The target was the alpha subunit of prefoldin, a molecular chaperone, from the archaeon Methanothermobacter thermautotrophicus. The site spanned helices near both ends of the chain and the short C-terminal tail.

Target sequence: MEDQQRLEEIVNQLNIYQSQVELIQQQMEAVRATISELEILEKTLSDIQGKDGSETLVPVGAGSFIKAELKDTSEVIMSVGAGVAIKKNFEDAMESIKSQKNELESTLQKMGENLRKITDIMMKLSPQAEELLKKVRGSGE

Starting nanobody, numbered sequentially rather than by an antibody scheme: QLQLVESGGGLVQAGGSMRLSCAASRNLNMYLVGWHRQAPGKQRELVAKILVTITDYADSVKGRFTISRDNTKNTVYLQMNSLKVEDTAVYYCAAYDVSSGPDYWGQGTQVTVSS

Co-folded model of the target and the binder:
């Protein structure tokens, strides 16, 4: 196989793998953000337990708030997707959050394994492309 | 036909930093892209080059300059730090299609480093 043709094949492969790495990294970042949001929810629910009647601020848009009181801190209305929300008591809500976090953490681990496989392949290809580039373009280019 | 437009040049004091941009009219995935410079009375010289993620630098700029690319903007950058008076030159972006022949060149952008 001519060095020029081999270089073109490897460069094409590296571009494909680089695009996959970038996509996986973006997806992992989104998953991490969701886990962080669930951790904030978990802390908020724990912090408001037993605080019926406490004053809170309700956002009403454009960075503005109105004052309200916490009516019933023993239950929370949780989104379950597709525009649907359900009522859960504190214990069920915390268990649901834990289950969701565990699923997301497992997904994140699997994405990390795929990323390692792709980057391992790229690490083997990059030196080959560098050597071929020197042969095709000459040393120092 | 590929078109390259350099920007980001200007006047900077020695020790300062500057970032040059090379915007391409289309995707650079199969291109070796290089920054070249030409000081008054000197020949044009390669400063840095990038192919996908593989980079290489002239000895005179290693550790001070960094070449990078943003595929979503079809743009290649040259980050220049710790600038010296001898870095004063017109900087040109050039691209060589790995698959085929002719190089494409931008119009150049002036970088002037004052003491």
């Amino acid at each position: 196989m001519e060095d020029q043709q081999r270089l073109e094949e490897i460069v094409n492969q590296l571009n494909i793998y680089q695009s996959q790495v970038e996509l996986i990294q973006q997806q992992m970042e989104a998953v991490r953000a969701t886990i962080s949001e669930l951790e904030i929810l978990e802390k908020t629910l724990s912090d408001i337990q037993g605080k019926d009647g406490s004053e809170t601020l309700v956002p009403v848009g454009a960075g503005s708030f109105i004052k309200a009181e916490l009516k019933d801190t023993s239950e929370v209305i949780m989104s379950v997707g597709a525009g649907v929300a359900i009522k859960k008591n504190f214990e069920d809500a915390m268990e649901s959050i834990k289950s969701q976090k565990n699923e997301l953490e497992s997904t994140l681990q699997k994405m990390g394994e795929n990323l390692r496989k792709i980057t391992d392949i790229m690490m083997k290809l990059s030196p080959q492309a560098e050597e071929l580039l020197k042969k095709v373009r000459g040393s120092g280019e | 036909q590929l078109q390259l437009v350099e920007s980001g040049g200007g006047l900077v004091q020695a020790g300062g930093s500057m970032r040059l941009s090379c915007a391409a009219s289309r995707n650079l995935n199969m291109y070796l892209v290089g920054w070249h410079r030409q000081a008054p009375g000197k020949q044009r010289e390669l400063v840095a080059k990038i192919l996908v993620t593989i980079t290489d630098y002239a000895d005179s700029v290693k550790g001070r300059f960094t070449i990078s690319r943003d595929n979503t903007k079809n743009t290649v950058y040259l980050q220049m730090n710790s600038l010296k008076v001898e870095d004063t030159a017109v900087y040109y972006c050039a691209a060589y299609d790995v698959s085929s022949g002719p190089d494409y060149w931008g119009q150049g952008t002036q970088v002037t480093v004052s003491s």

None of these binders was made or assayed; all structures and binding effects were predictions.

## Candidate 1: T53V

Binder Thr53, in CDR2, rested against target Gln18. Its replacement by valine was favored by the calculation and became the current lead. Val53 kept that contact and also reached target Met122. Valine has a methyl where threonine has a hydroxyl, which probably suited the nonpolar methionine.

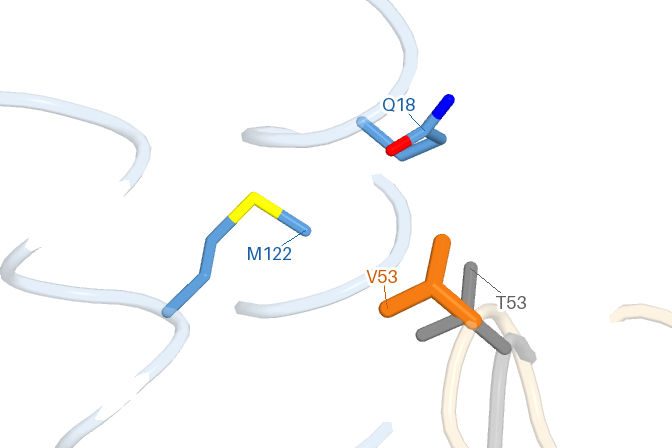
T53V beside target Gln18 and Met122, with the old side chain gray, the new one orange and target residues blue. Only one of the repeated predictions is pictured each time, with dashes for its possible hydrogen bonds; some don't hold up in repeat predictions, and the text doesn't count them.

## Candidate 2: Y96W, D97S, G101E

These edits lay in the binder's CDR3, where Tyr96 grazed target Arg137 and Asp97 and Gly101 made no lasting contact. The calculation showed no preference, so the current lead stayed. Trp96 covered target Leu133, Val136 and Arg137, Ser97 brushed target Gln4, and Glu101 found no partner. Binder Ser99 and Ser100 lost hydrogen bonds to target Glu8 and Gln4, perhaps offsetting the added packing.

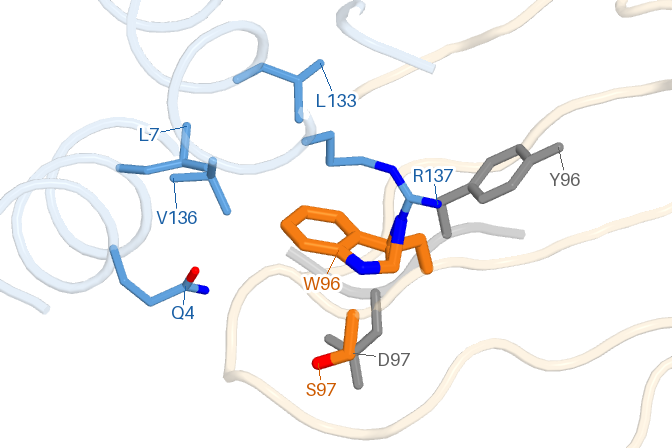
Y96W and D97S with target Gln4, Leu133, Val136 and Arg137.

## Candidate 3: Y96W

Here binder Tyr96, in light contact with target Arg137, was replaced alone. The edit was neither favored nor disfavored and was not kept. The larger ring again met target Leu133, Val136 and Arg137, but binder Val98 came away from target Leu7. Packing may simply have been traded between the helices.

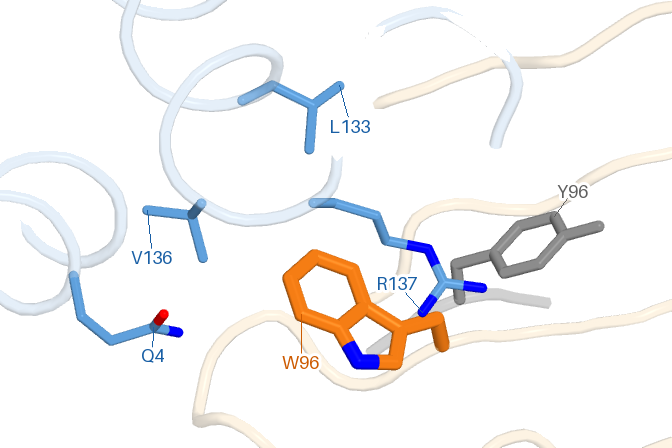
Y96W with target Leu133, Val136 and Arg137.

## Candidate 4: Y96W, G101E, P102E

Tryptophan again replaced binder Tyr96, beside target Arg137, while glutamates replaced binder Gly101 and Pro102, which had no steady partners. The calculation favored this combination, making it the current lead.

Trp96 lay against target Leu133, Val136 and Arg137, and Glu101 against target Gln4. Binder Val98 gained contact with target Glu8, while target Gln4 exchanged a hydrogen bond with binder Ser100 for one with the backbone of binder Ser99. Glu102 made no stable contact but may have influenced the loop's shape. No single edit could be credited.

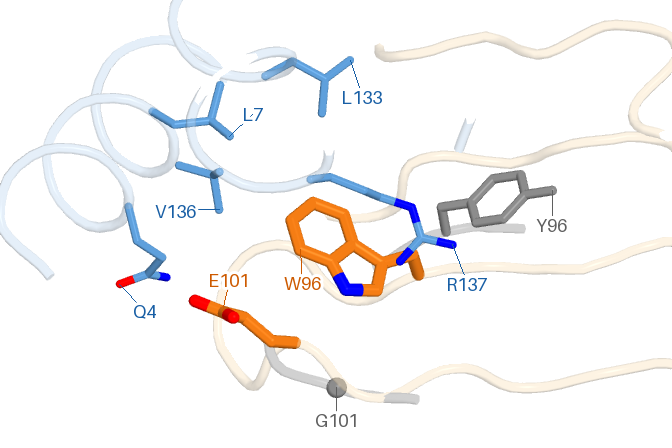
Y96W and G101E with target Gln4, Leu7, Leu133, Val136 and Arg137.

## Candidate 5: L32E, W96Y, D97S

Binder Leu32, in CDR1, touched target Leu133, Trp96 covered target Leu133, Val136 and Arg137, and Asp97 had no partner. Editing all three was strongly disfavored by the calculation. The binder sat in a different pose, with none of the new residues steadily engaged. Weakening two hydrophobic contacts to the same patch may have removed an anchor.

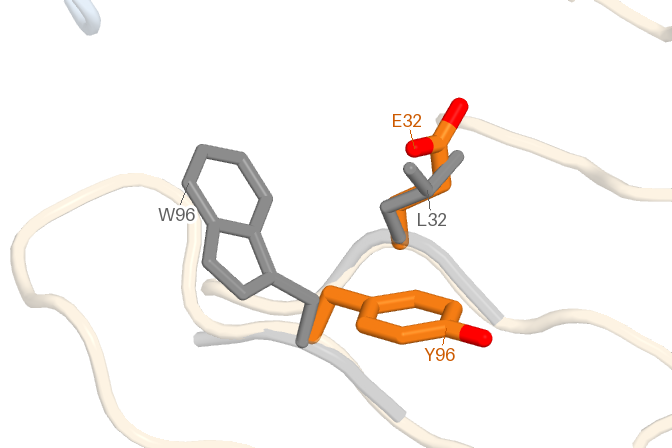
W96Y and L32E, with the old binder overlaid on the new pose and no target residue near enough to draw.

## Candidate 6: V98H

Binder Val98 sat against target Leu7 and Glu8, its backbone hydrogen-bonded to target Gln4. The calculation strongly disfavored histidine here. The binder could not be placed reliably, so no new contacts could be read. A larger, more polar ring plausibly did not fit so close to the helix.

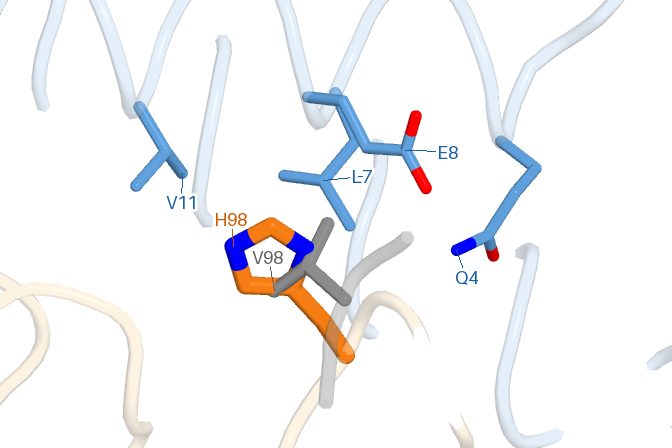
V98H with target Gln4, Leu7, Glu8 and Val11.

## Candidate 7: V53T, W96R, E101G

In the current lead, Val53 touched target Gln18 and Met122, Trp96 the patch around target Leu133, and Glu101 target Gln4. This set of replacements was heavily disfavored. Thr53 kept both partners and the Gly101 backbone bonded to target Arg137, but Arg96 only skimmed the target's tail. Binder Leu51, Ile54 and Val98 also lost packing. A charged side chain probably suited the largely nonpolar patch poorly, although W96R was never tried alone.

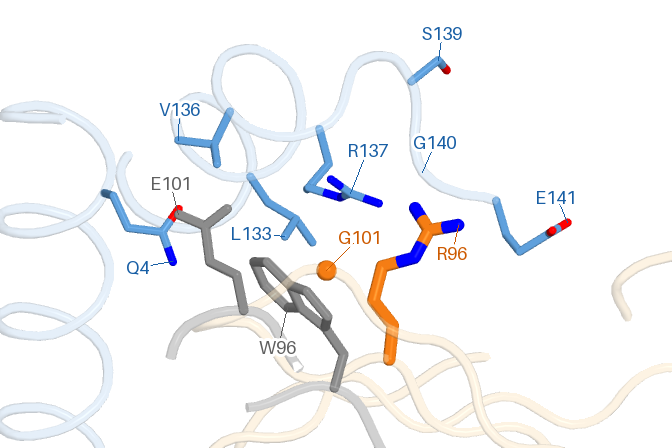
W96R and E101G with target Gln4, Leu133, Val136, Arg137 and Ser139 to Glu141.

## Candidate 8: L32E

Binder Leu32, next to target Leu133, became glutamate with Trp96 left in place. The calculation was indifferent, and the current lead stood. Glu32 still touched that leucine and formed a salt bridge with target Arg137, but also lay near target Glu141. Repulsion between the two acids may have cancelled the attraction.

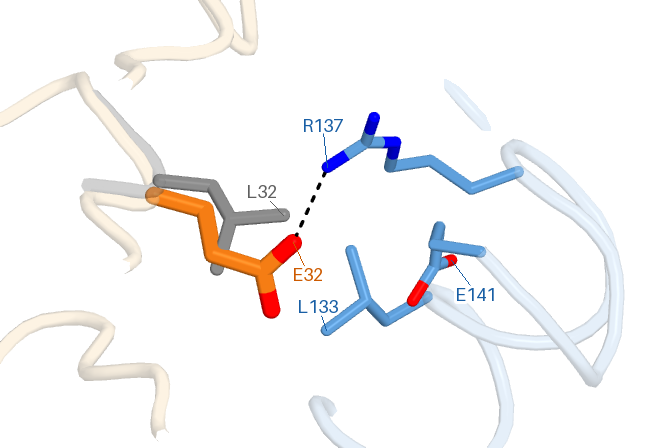
L32E with target Leu133, Arg137 and Glu141.

## Candidate 9: L32E, V53T, E101G

Binder Leu32, on target Leu133, was edited along with Val53, on target Gln18 and Met122, and Glu101, on target Gln4. Together these edits were disfavored by the calculation. Glu32 again paired with target Arg137, but Thr53 lost target Met122 and Gly101 scarcely reached target Gln4. Since L32E alone was neutral, the reversions were the likelier cause, consistent with the earlier preference for valine at 53.

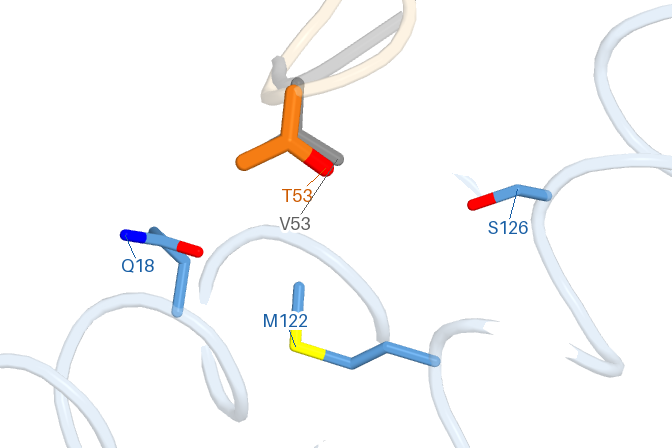
V53T with target Gln18, Met122 and Ser126.

## Candidate 10: S100T

Ser100 of the current lead had no persistent contact with the target. Threonine came out about even and was not adopted. It only brushed target Gln4, suggesting a peripheral position where an extra methyl mattered little, even though nearby binder residues gained contacts.

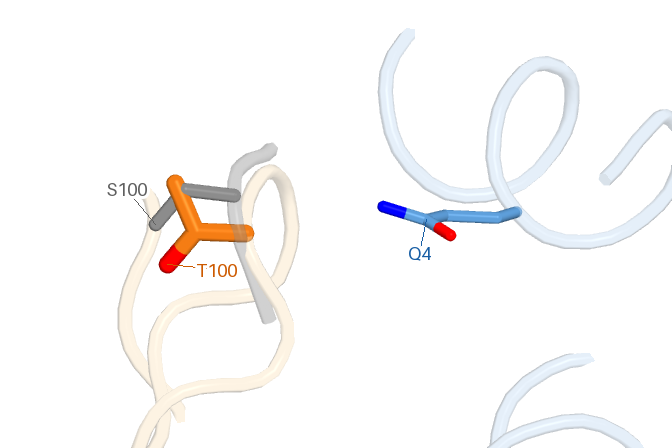
S100T with target Gln4.

## Candidate 11: N29L

Binder Asn29, in CDR1, leaned on target Asn15 and hydrogen-bonded to it through the backbone. The calculation neither favored nor disfavored leucine, so asparagine stayed. Leu29 preserved both interactions, probably because a main-chain hydrogen bond does not require a polar side chain.

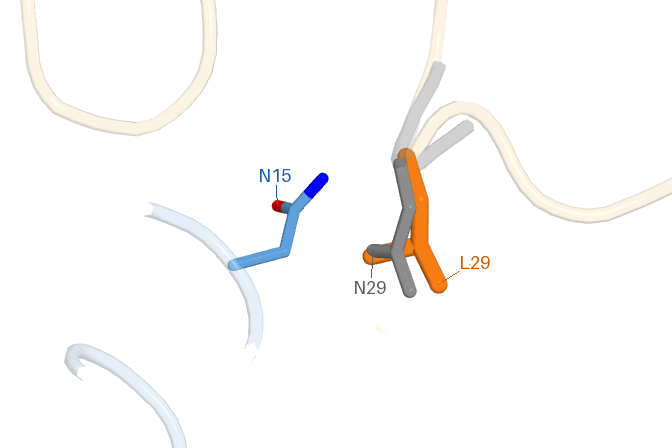
N29L with target Asn15.

## Candidate 12: M30N, I54V, E101S

Binder Met30 lay across target Glu8, Val11 and Asn12, Ile54 against target Ser126 and Glu130, and Glu101 against target Gln4. Shortening all three made no clear difference to the calculation, and the edits were dropped. Asn30 made only glancing contacts, Val54 kept both partners, and Ser101 hydrogen-bonded to target Gln4. New packing by binder Leu46 and Val52 may have compensated for the lost methionine.

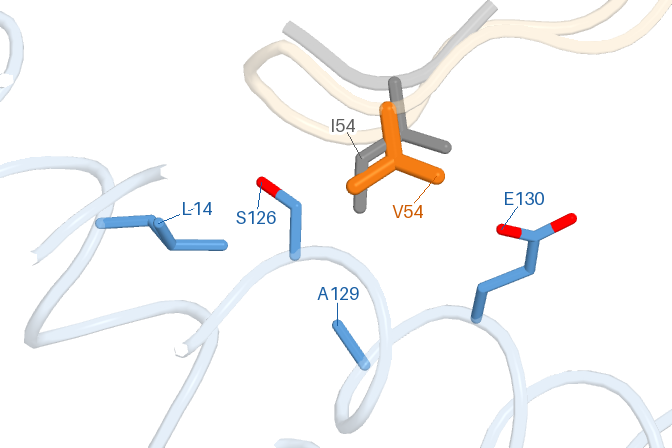
I54V with target Leu14, Ser126, Ala129 and Glu130.

## Candidate 13: D56T

Binder Asp56, in CDR2, had no regular partner on the target. Threonine was slightly favored by the calculation and entered the current lead. Thr56 also lacked a steady contact, although binder Trp96 now reached target Leu7. That contact had appeared in neutral candidates too, so the contacts did not explain the gain.

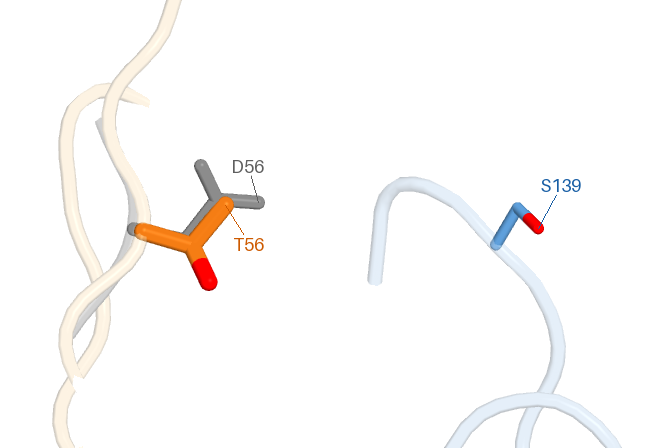
D56T with target Ser139.

## Candidate 14: S99N

Binder Ser99 hydrogen-bonded to target Glu8 and, through its backbone, to target Gln4. With asparagine the calculation came out level, leaving the current lead unchanged. Asn99 retained the backbone bond and rested against target Glu8 without bonding to it, suggesting that the serine hydroxyl was dispensable.

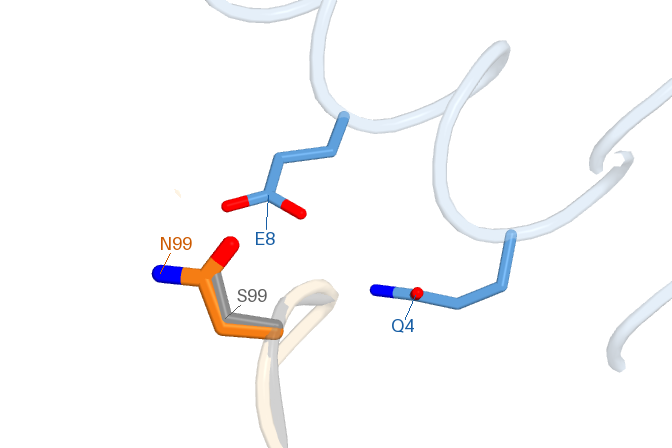
S99N with target Gln4 and Glu8.

## Candidate 15: V52Y

Binder Val52, in CDR2, nestled against target Leu14 and Asn15. Tyrosine was disfavored by a wide margin. It touched target Leu14, Gln18 and Met122 and hydrogen-bonded to the glutamine, but binder Val53 lost both its partners and binder Ile54 lost target Ser126. The bulky ring apparently made its contacts by displacing its neighbors.

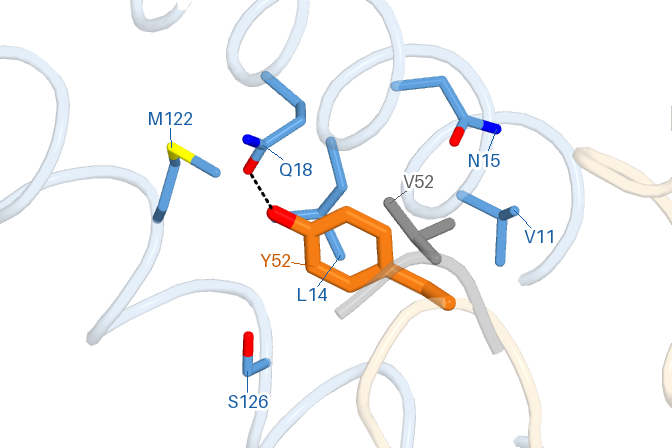
V52Y with target Leu14, Asn15, Gln18, Met122 and Ser126.

## What the predictions favored

Candidate 13 was the best overall, carrying T53V, D56T, Y96W, G101E and P102E. The calculation strongly favored it over the start, with moderate confidence in its modelled interface.

Final sequence: QLQLVESGGGLVQAGGSMRLSCAASRNLNMYLVGWHRQAPGKQRELVAKILVVITTYADSVKGRFTISRDNTKNTVYLQMNSLKVEDTAVYYCAAWDVSSEEDYWGQGTQVTVSS

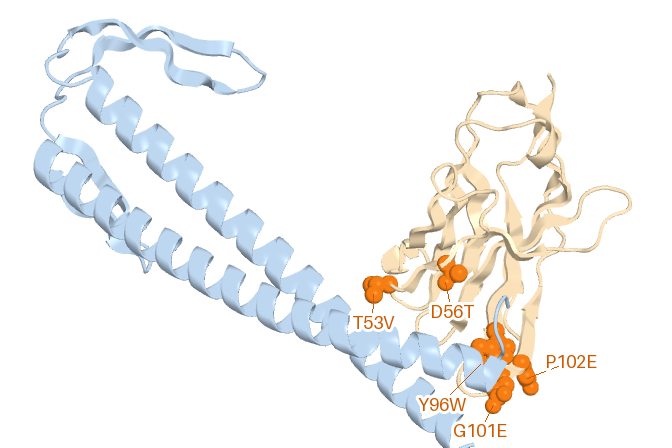
The final complex, with the target pale blue, the binder pale orange and side chains differing from the start as orange spheres.

In the binder's CDR2, the predictions favored compact nonpolar side chains: Val52 on target Leu14 and Asn15, Val53 on target Gln18 and Met122, and isoleucine or perhaps valine at 54. In CDR3 they favored a small hydrophobic Val98 against target Leu7. Binder Trp96 spanned both helices, but was favored only in company with Glu101 and Glu102.

Around this core, the backbones of binder residues 29, 98 and 99 hydrogen-bonded to target Asn15 or Gln4, and binder Asp103 paired with target Arg137. Binder positions 29, 99 and 100 tolerated the substitutions tried, and an added salt bridge from position 32 brought no predicted gain.

The predictions argued against bulky rings at binder positions 52 and 98, and against combinations that stripped hydrophobic cover from target Leu133 and Val136.